How does a small protein hold on to a surface that is partly greasy and partly acidic? That is the problem posed by this site on a 3'-5' exonuclease domain-containing protein from pineapple (Ananas comosus). Phenylalanines, valines and other nonpolar residues lie among carboxylates and loop backbone, so a binder has to cover the hydrocarbon while accommodating groups that would otherwise bond to water.

The target sequence is: MASSSNGGIAANGGIAVNGGIAANRGIAVNGGIAANGGIAANGGIAGINYVVLIFEGAFSVRTTVTSSPQVASSWVQQVLRSWGSLPIGLVKVVGLTIEPQPNLLPGDDHPAAVLQLCVDQDCLIFQLLHCNSAIPPALRSFLNDPHFVFVGIDIDRNADRLQREHGLSVMKKKDLRLLAALALQNWDLLGADMKLLVREVMVVEMERPEAVRTSAWQQRVLSSQQIAYACAGAFASSELGNILLAD

The starting design, a 70-residue minibinder, is: KKIINKEFDTPEELIEYVKSLSSSPNSKINKLTIRGPNPIIEDVLFDAKKYKFVAYKLGDKYILVVIEKN

Computed backbone of the complex, before any changes:
Amino acid sequence: MASSSNGGIAANGGIAVNGGIAANRGIAVNGGIAANGGIAANGGIAGINYVVLIFEGAFSVRTTVTSSPQVASSWVQQVLRSWGSLPIGLVKVVGLTIEPQPNLLPGDDHPAAVLQLCVDQDCLIFQLLHCNSAIPPALRSFLNDPHFVFVGIDIDRNADRLQREHGLSVMKKKDLRLLAALALQNWDLLGADMKLLVREVMVVEMERPEAVRTSAWQQRVLSSQQIAYACAGAFASSELGNILLAD
Amino acid sequence: KKIINKEFDTPEELIEYVKSLSSSPNSKINKLTIRGPNPIIEDVLFDAKKYKFVAYKLGDKYILVVIEKN
Repeated sequence: MASSSNGGIAANGGIAVNGGIAANRGIAVNGGIAANGGIAANGGIAGINYVVLIFEGAFSVRTTVTSSPQVASSWVQQVLRSWGSLPIGLVKVVGLTIEPQPNLLPGDDHPAAVLQLCVDQDCLIFQLLHCNSAIPPALRSFLNDPHFVFVGIDIDRNADRLQREHGLSVMKKKDLRLLAALALQNWDLLGADMKLLVREVMVVEMERPEAVRTSAWQQRVLSSQQIAYACAGAFASSELGNILLAD
Repeated sequence: KKIINKEFDTPEELIEYVKSLSSSPNSKINKLTIRGPNPIIEDVLFDAKKYKFVAYKLGDKYILVVIEKN
């Protein structure tokens, strides 16, 4: 067996173990390659499902990585099915993060390459640059569904980028820095990164490797480290929102 | 709304702390889950209209985030 540890796929603080990608591929080429829950499509991996372990295994997040509009639509429909009985007046928190394409030229804006959405312990990592500009209508509707509030660090700026670069608007959104600063009456949190917010609110030391943060997010096949990093950020955003918006 | 974090050495201490907050006549038996690789699910008396708990094992410690609604 490969050195990627048997019996477990774990990513803690953005670190993936044992084939976060390879564990679901299984079979040798001559017998075909099967991914858990997905098949690679032209222009990218259609849908690959992972279980990402967050915060030393305290949480386990089912993660779908795809560039397929159909797979993204199915993910959204499953989330909507889970919320069909939500009482009127309650909203569900969704963690929203993006990862930019690295700019190589001065003056370039950093295009959003990956969009992550996390609801409870279900995460979508959608590769915006590899969907052939075919953003699914279900995703557009989801981002504008009043039953959900989207939370993230610097979320207004990220939503503006999604609108400009991909035509995606986000209706209800709240910034985690502001929520945390108000809730803890600690104005230093207005400039906090994810690591600081998670430490102050959840008493967790979260790993955010710089090499992964600044990596090539436009790649057609994301590395295990990128998947763990993206999932951890979206999950942490969701959990912070669940705590800071509880009422 | 108040948010308080607590650390405990054992899950029993965490559970006892949650019980200590249940002096209200509105308290009912609820499931308290301590999330982690080996989750602990316990029936605990507390007022779920007043409190929300987020509990998890982190290394050798047990973390409780207490959210007092109102």

All structures and outcomes here are computed predictions, with nothing measured in a lab. Each design mutates the best one so far, which we call the template.

The first design, L58K, ranks far worse than the start. The binder's Leu58, on strand 4, rests against the target's Phe55, Glu56 and Val204. With lysine there, the binder cannot be placed reliably. A likely reason is that a charged amine is costly to bury between a phenylalanine and a valine, even with a glutamate nearby.

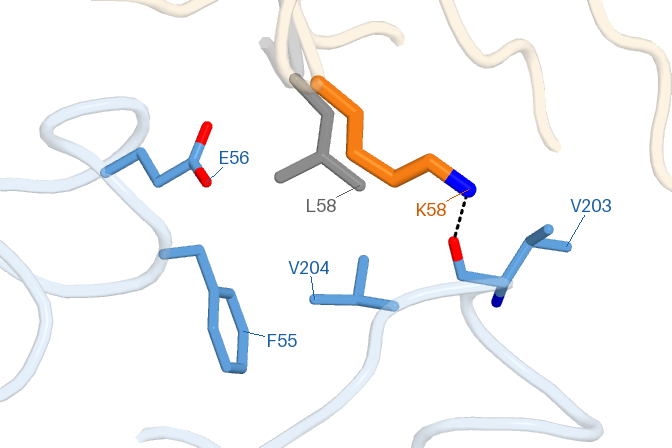
L58K, with the old side chain in gray, the new one in orange, and target residues Phe55, Glu56, Val203 and Val204 in blue. These views use one predicted model apiece and draw its polar contacts as dashes; some don't hold up in repeat predictions, and the text doesn't count them.

R35I ranks worse. On strand 2, the binder's Arg35 lies against the target's Phe59 and forms a salt bridge with Glu239. Isoleucine keeps the Phe59 contact but loses the bridge, and the binder's Tyr56 no longer packs against the target's Met202. A wholly nonpolar, branched side chain may be a poor match for a spot that borders a carboxylate.

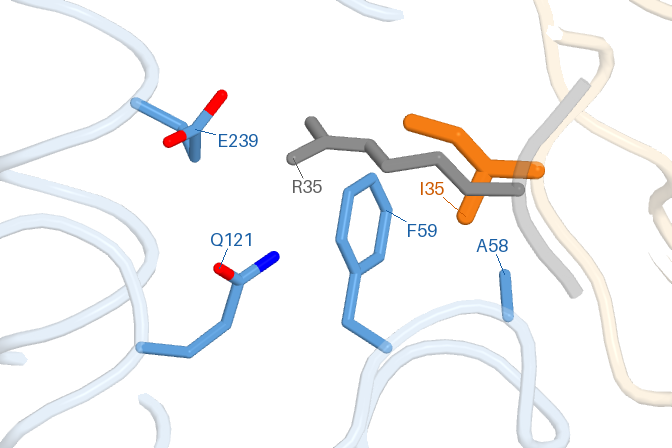
R35I beside the target's Ala58, Phe59, Gln121 and Glu239.

With R35D, the design ranks far worse. Arginine's contacts with the target's Phe59 and Glu239 give way to a complex too uncertain to interpret. Aspartate offers little hydrocarbon to lay against a ring, and its negative charge probably repels Glu239.

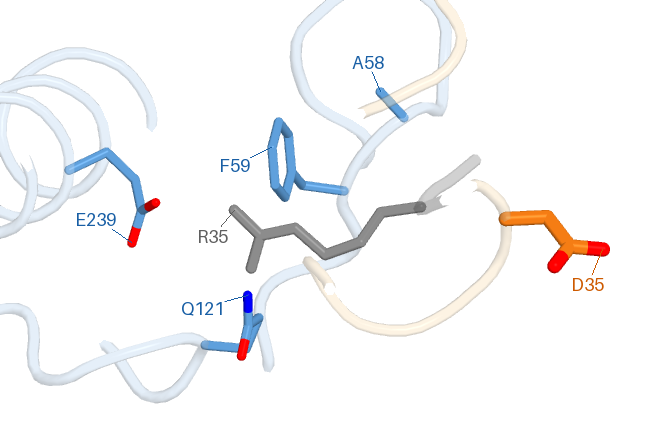
R35D, shown with target residues Phe59, Gln121 and Glu239.

P37A ranks better and becomes the template. The binder's Pro37 sits in a loop against the target's Gly57, whereas alanine only grazes Gly57 and Ala58. Elsewhere, the binder's Ile3 and Lys52 pick up the target's Ala183 and Ala246, respectively, while Tyr56 loses the target's Val204 and Leu58 loses Glu56. A more flexible loop may let the binder settle differently, but these mixed changes do not clearly explain the gain.

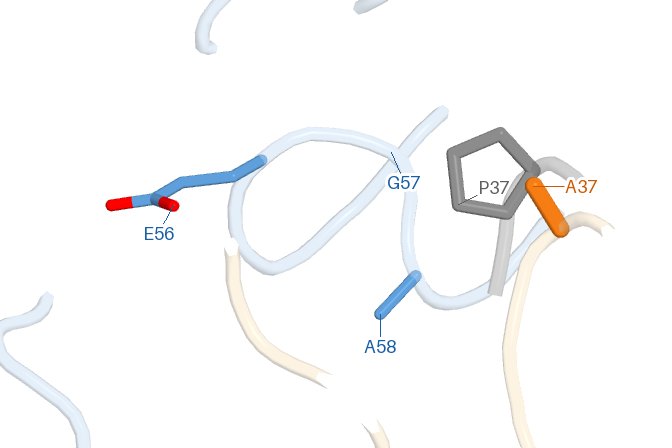
P37A next to the target's Glu56, Gly57 and Ala58.

I63L ranks far worse than this new template. The binder's Ile63, on strand 5, presses against the target's Val203, while leucine merely brushes Met202, Val203 and Val204. The binder also loses a hydrogen bond from Asn5 to the target's Glu200 backbone, along with contacts from Glu7 to Val203 and from Lys69 to Asp247. Since the two side chains are isomers, shape is the likely cause: moving the branch point seems to disturb how the whole sheet sits.

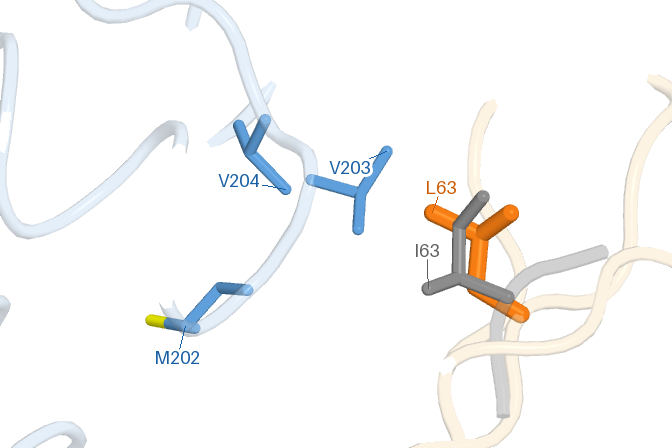
I63L facing the target's Met202, Val203 and Val204.

Next comes L58Y, which ranks better and is carried forward. The binder's Tyr58 keeps leucine's contacts with the target's Phe55 and Val204, reaches Glu56, and hydrogen-bonds to the backbone of Glu205. The binder's Arg35 also gains a hydrogen bond to the target's Gln121, and Tyr56 regains Val204. Tyrosine plausibly suits this spot because it supplies a broad nonpolar face and a polar tip without lysine's charge.

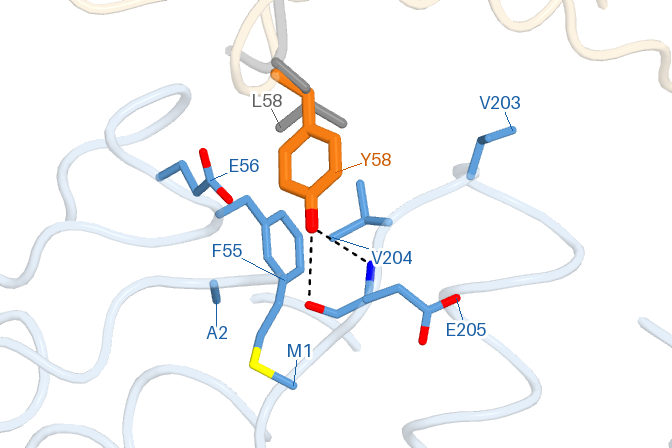
L58Y among target residues including Phe55, Glu56, Val204 and Glu205.

N5K ranks better and joins the template. On strand 1, the binder's Asn5 hydrogen-bonds to the backbone of the target's Glu200 and touches Val203. Lysine does both and also contacts Val201. Its long hydrocarbon stem probably covers the valines more fully, and a positive charge may be welcome in this acidic neighborhood.

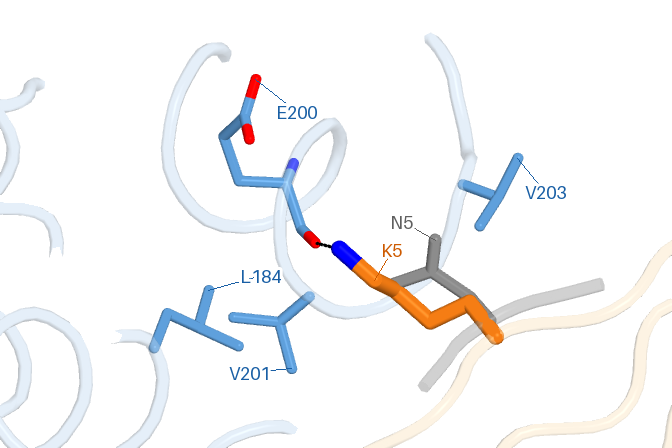
N5K with the target's Leu184, Glu200, Val201 and Val203.

The reversion A37P ranks about the same, so the template keeps alanine. Proline turns a faint contact with the target's Gly57 into a fuller one, while the binder's Tyr56 slips away from the target's Val204. These changes may offset each other. Alanine's earlier advantage appears to depend on the surrounding sequence.

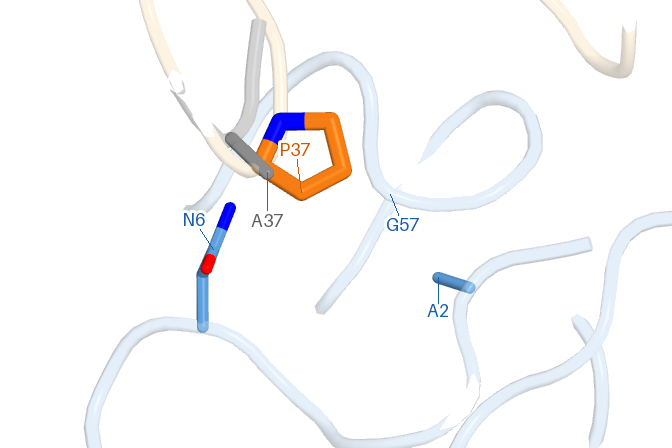
A37P near the target's Ala2, Asn6 and Gly57.

The double mutation K5F/Y58L ranks far worse. In the template, the binder's Lys5 and Tyr58 hydrogen-bond to the target backbone at Glu200 and Glu205, respectively, and cover nearby nonpolar residues. The variant has no dependable modelled arrangement. Neither new side chain can form a hydrogen bond, which may matter, but the drop cannot be divided between the two mutations.

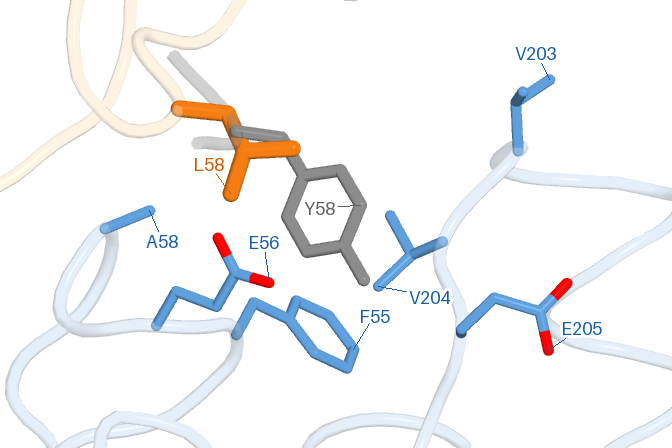
The Y58L mutation, with target residues including Phe55, Glu56, Val204 and Glu205.

K57M/Y58F ranks worse. Binder position 57 only skims the target's Ala58, whether it holds lysine or methionine. Phe58 still meets the target's Phe55, Glu56 and Val204 and lies against Glu205, but the backbone hydrogen bond is gone. The missing hydroxyl is a plausible cause, although removing the charge at position 57 could also contribute.

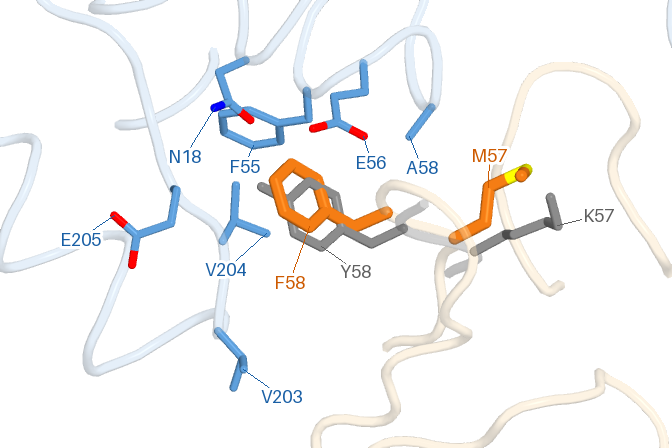
K57M/Y58F beside target residues including Phe55, Glu56, Ala58, Val204 and Glu205.

R35Q/A37P ranks better, and both mutations enter the template. The binder's Gln35 stays against the target's Phe59 but gives up arginine's bonds to Gln121 and Glu239, while Pro37 sits more fully against Gly57. The binder's Glu7 and Tyr56 lose the target's Val203 and Val204, respectively, so the contacts do not account for the gain. Because A37P alone makes little difference on the same template, glutamine is the likelier contributor, perhaps in concert with proline. The salt bridge is evidently dispensable here, and a neutral, polar side chain may suit this border better than isoleucine or aspartate.

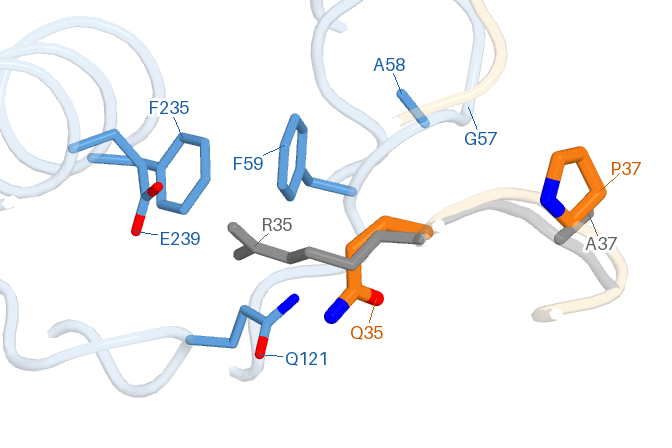
R35Q/A37P with target residues including Gly57, Phe59, Gln121 and Glu239.

Against that template, V54N/K69E ranks worse. The binder's Val54, on strand 4, is just within reach of the target's Glu239 and Ile243, and asparagine makes closer contact with Ile243. Binder loop residue 69 touches the target's Asp247 before and after. The binder's Glu7 regains Val203, but Lys52 loses its hydrogen bond to the target's Asn242 backbone. Either an amide against hydrocarbon or an acid beside another acid could be unfavorable, and this design does not separate them.

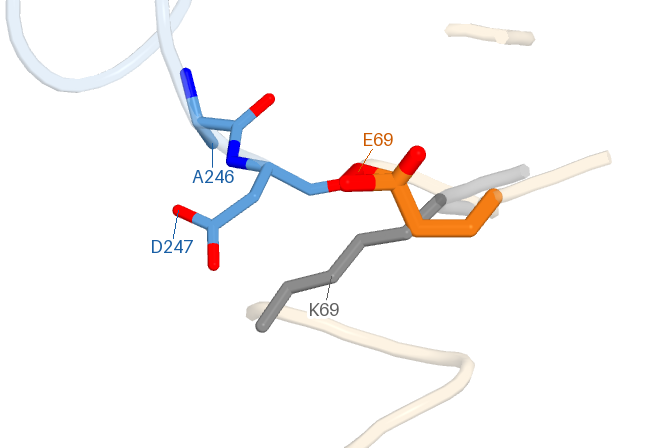
The K69E mutation next to the target's Ala246 and Asp247.

I3Y gives a design that ranks worse. The binder's Ile3, on strand 1, makes only glancing contact with the target's Ala183, Leu184, Ile243 and Leu244. Tyrosine lies against Ala183, Ile243 and Leu244 and hydrogen-bonds to the Leu244 backbone. However, the binder's Lys1 loses its own bond to that backbone, and Val65 loses Ile243. The larger ring seems to win its contacts at its neighbors' expense.

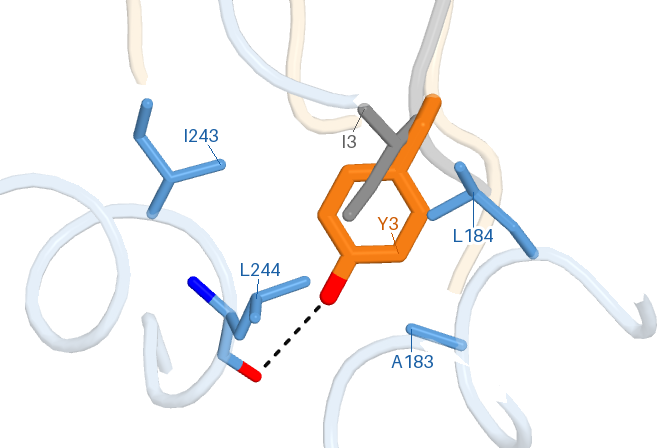
I3Y among the target's Ala183, Leu184, Ile243 and Leu244.

I63A ranks worse. Alanine still touches the target's Val203, and the binder's Lys5 gains contacts with Arg199, Glu200 and Met202. But the binder's Tyr56 loses its hydrogen bond to Met202, and Pro37 and Ile67 part from the target's Gly57 and Ala246, respectively. As with leucine, the effects spread widely, suggesting that isoleucine helps set the spacing between the two proteins.

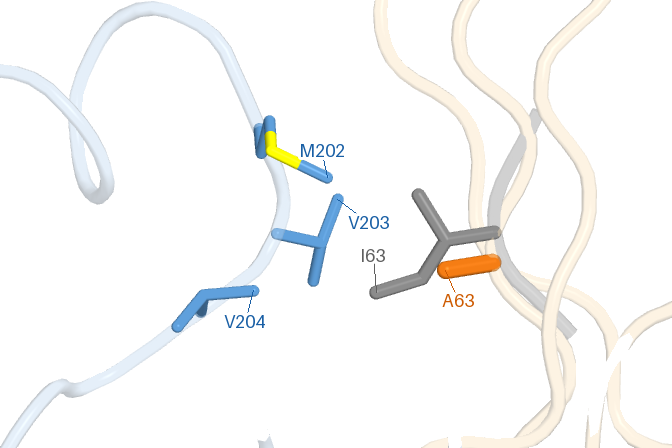
I63A opposite the target's Met202, Val203 and Val204.

With Y56D, the design ranks far worse. The binder's Tyr56, on strand 4, nestles against the target's Phe59 and Met202 and hydrogen-bonds to the Met202 backbone. The aspartate variant yields no trustworthy placement, probably because it removes the ring and puts a short, charged group in a nonpolar patch.

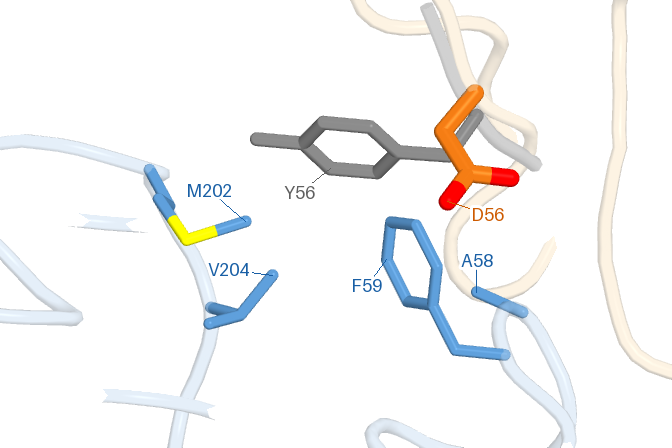
Y56D laid onto the earlier design's pose, with the target's Ala58, Phe59, Met202 and Val204.

The best design overall is the one produced by R35Q/A37P. With Pro37 restored, it differs from the start by N5K/R35Q/L58Y. It ranks far better than the start, and its interface is predicted with confidence.

Its sequence is: KKIIKKEFDTPEELIEYVKSLSSSPNSKINKLTIQGPNPIIEDVLFDAKKYKFVAYKYGDKYILVVIEKN

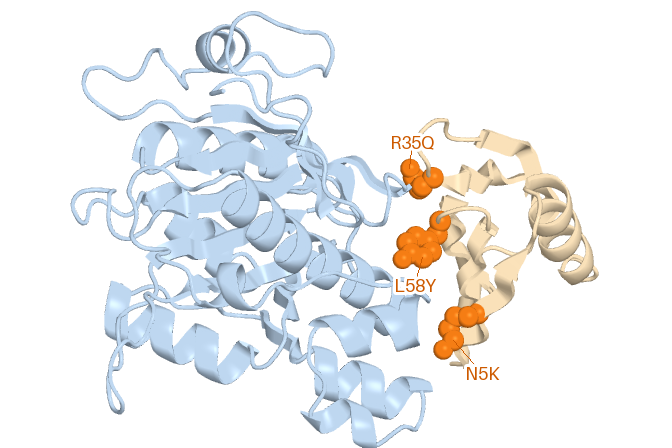
The whole final complex, with the target in pale blue, the binder in pale orange, and side chains that differ from the start as orange spheres.

For this target, the predictions favor a sheet that covers nonpolar side chains while hydrogen-bonding to the backbone beside them. Tyrosines at binder positions 56 and 58 do both jobs, covering the target's Phe59 and Phe55 and bonding to Met202 and Glu205. Lysine at position 5 does likewise around the target's Glu200, Val201 and Val203. Position 63 prefers isoleucine against Val203, and position 35 does best with glutamine, at least alongside Pro37. The binder's Val65 and Ile67 against the target's Ile243, and the hydrogen bonds from its Lys1, Gly36, Lys52 and Gly59, support the modelled interface but are not tested by mutation.

The predictions disfavor aspartate at binder positions 35 and 56, isoleucine at 35, lysine at 58, a smaller or differently branched side chain at 63, and a bulky tyrosine at 3. The paired mutations that remove the Tyr58 hydroxyl also rank worse, as does V54N/K69E. Above all, the predictions favor side chains that add contacts without displacing those their neighbors already make.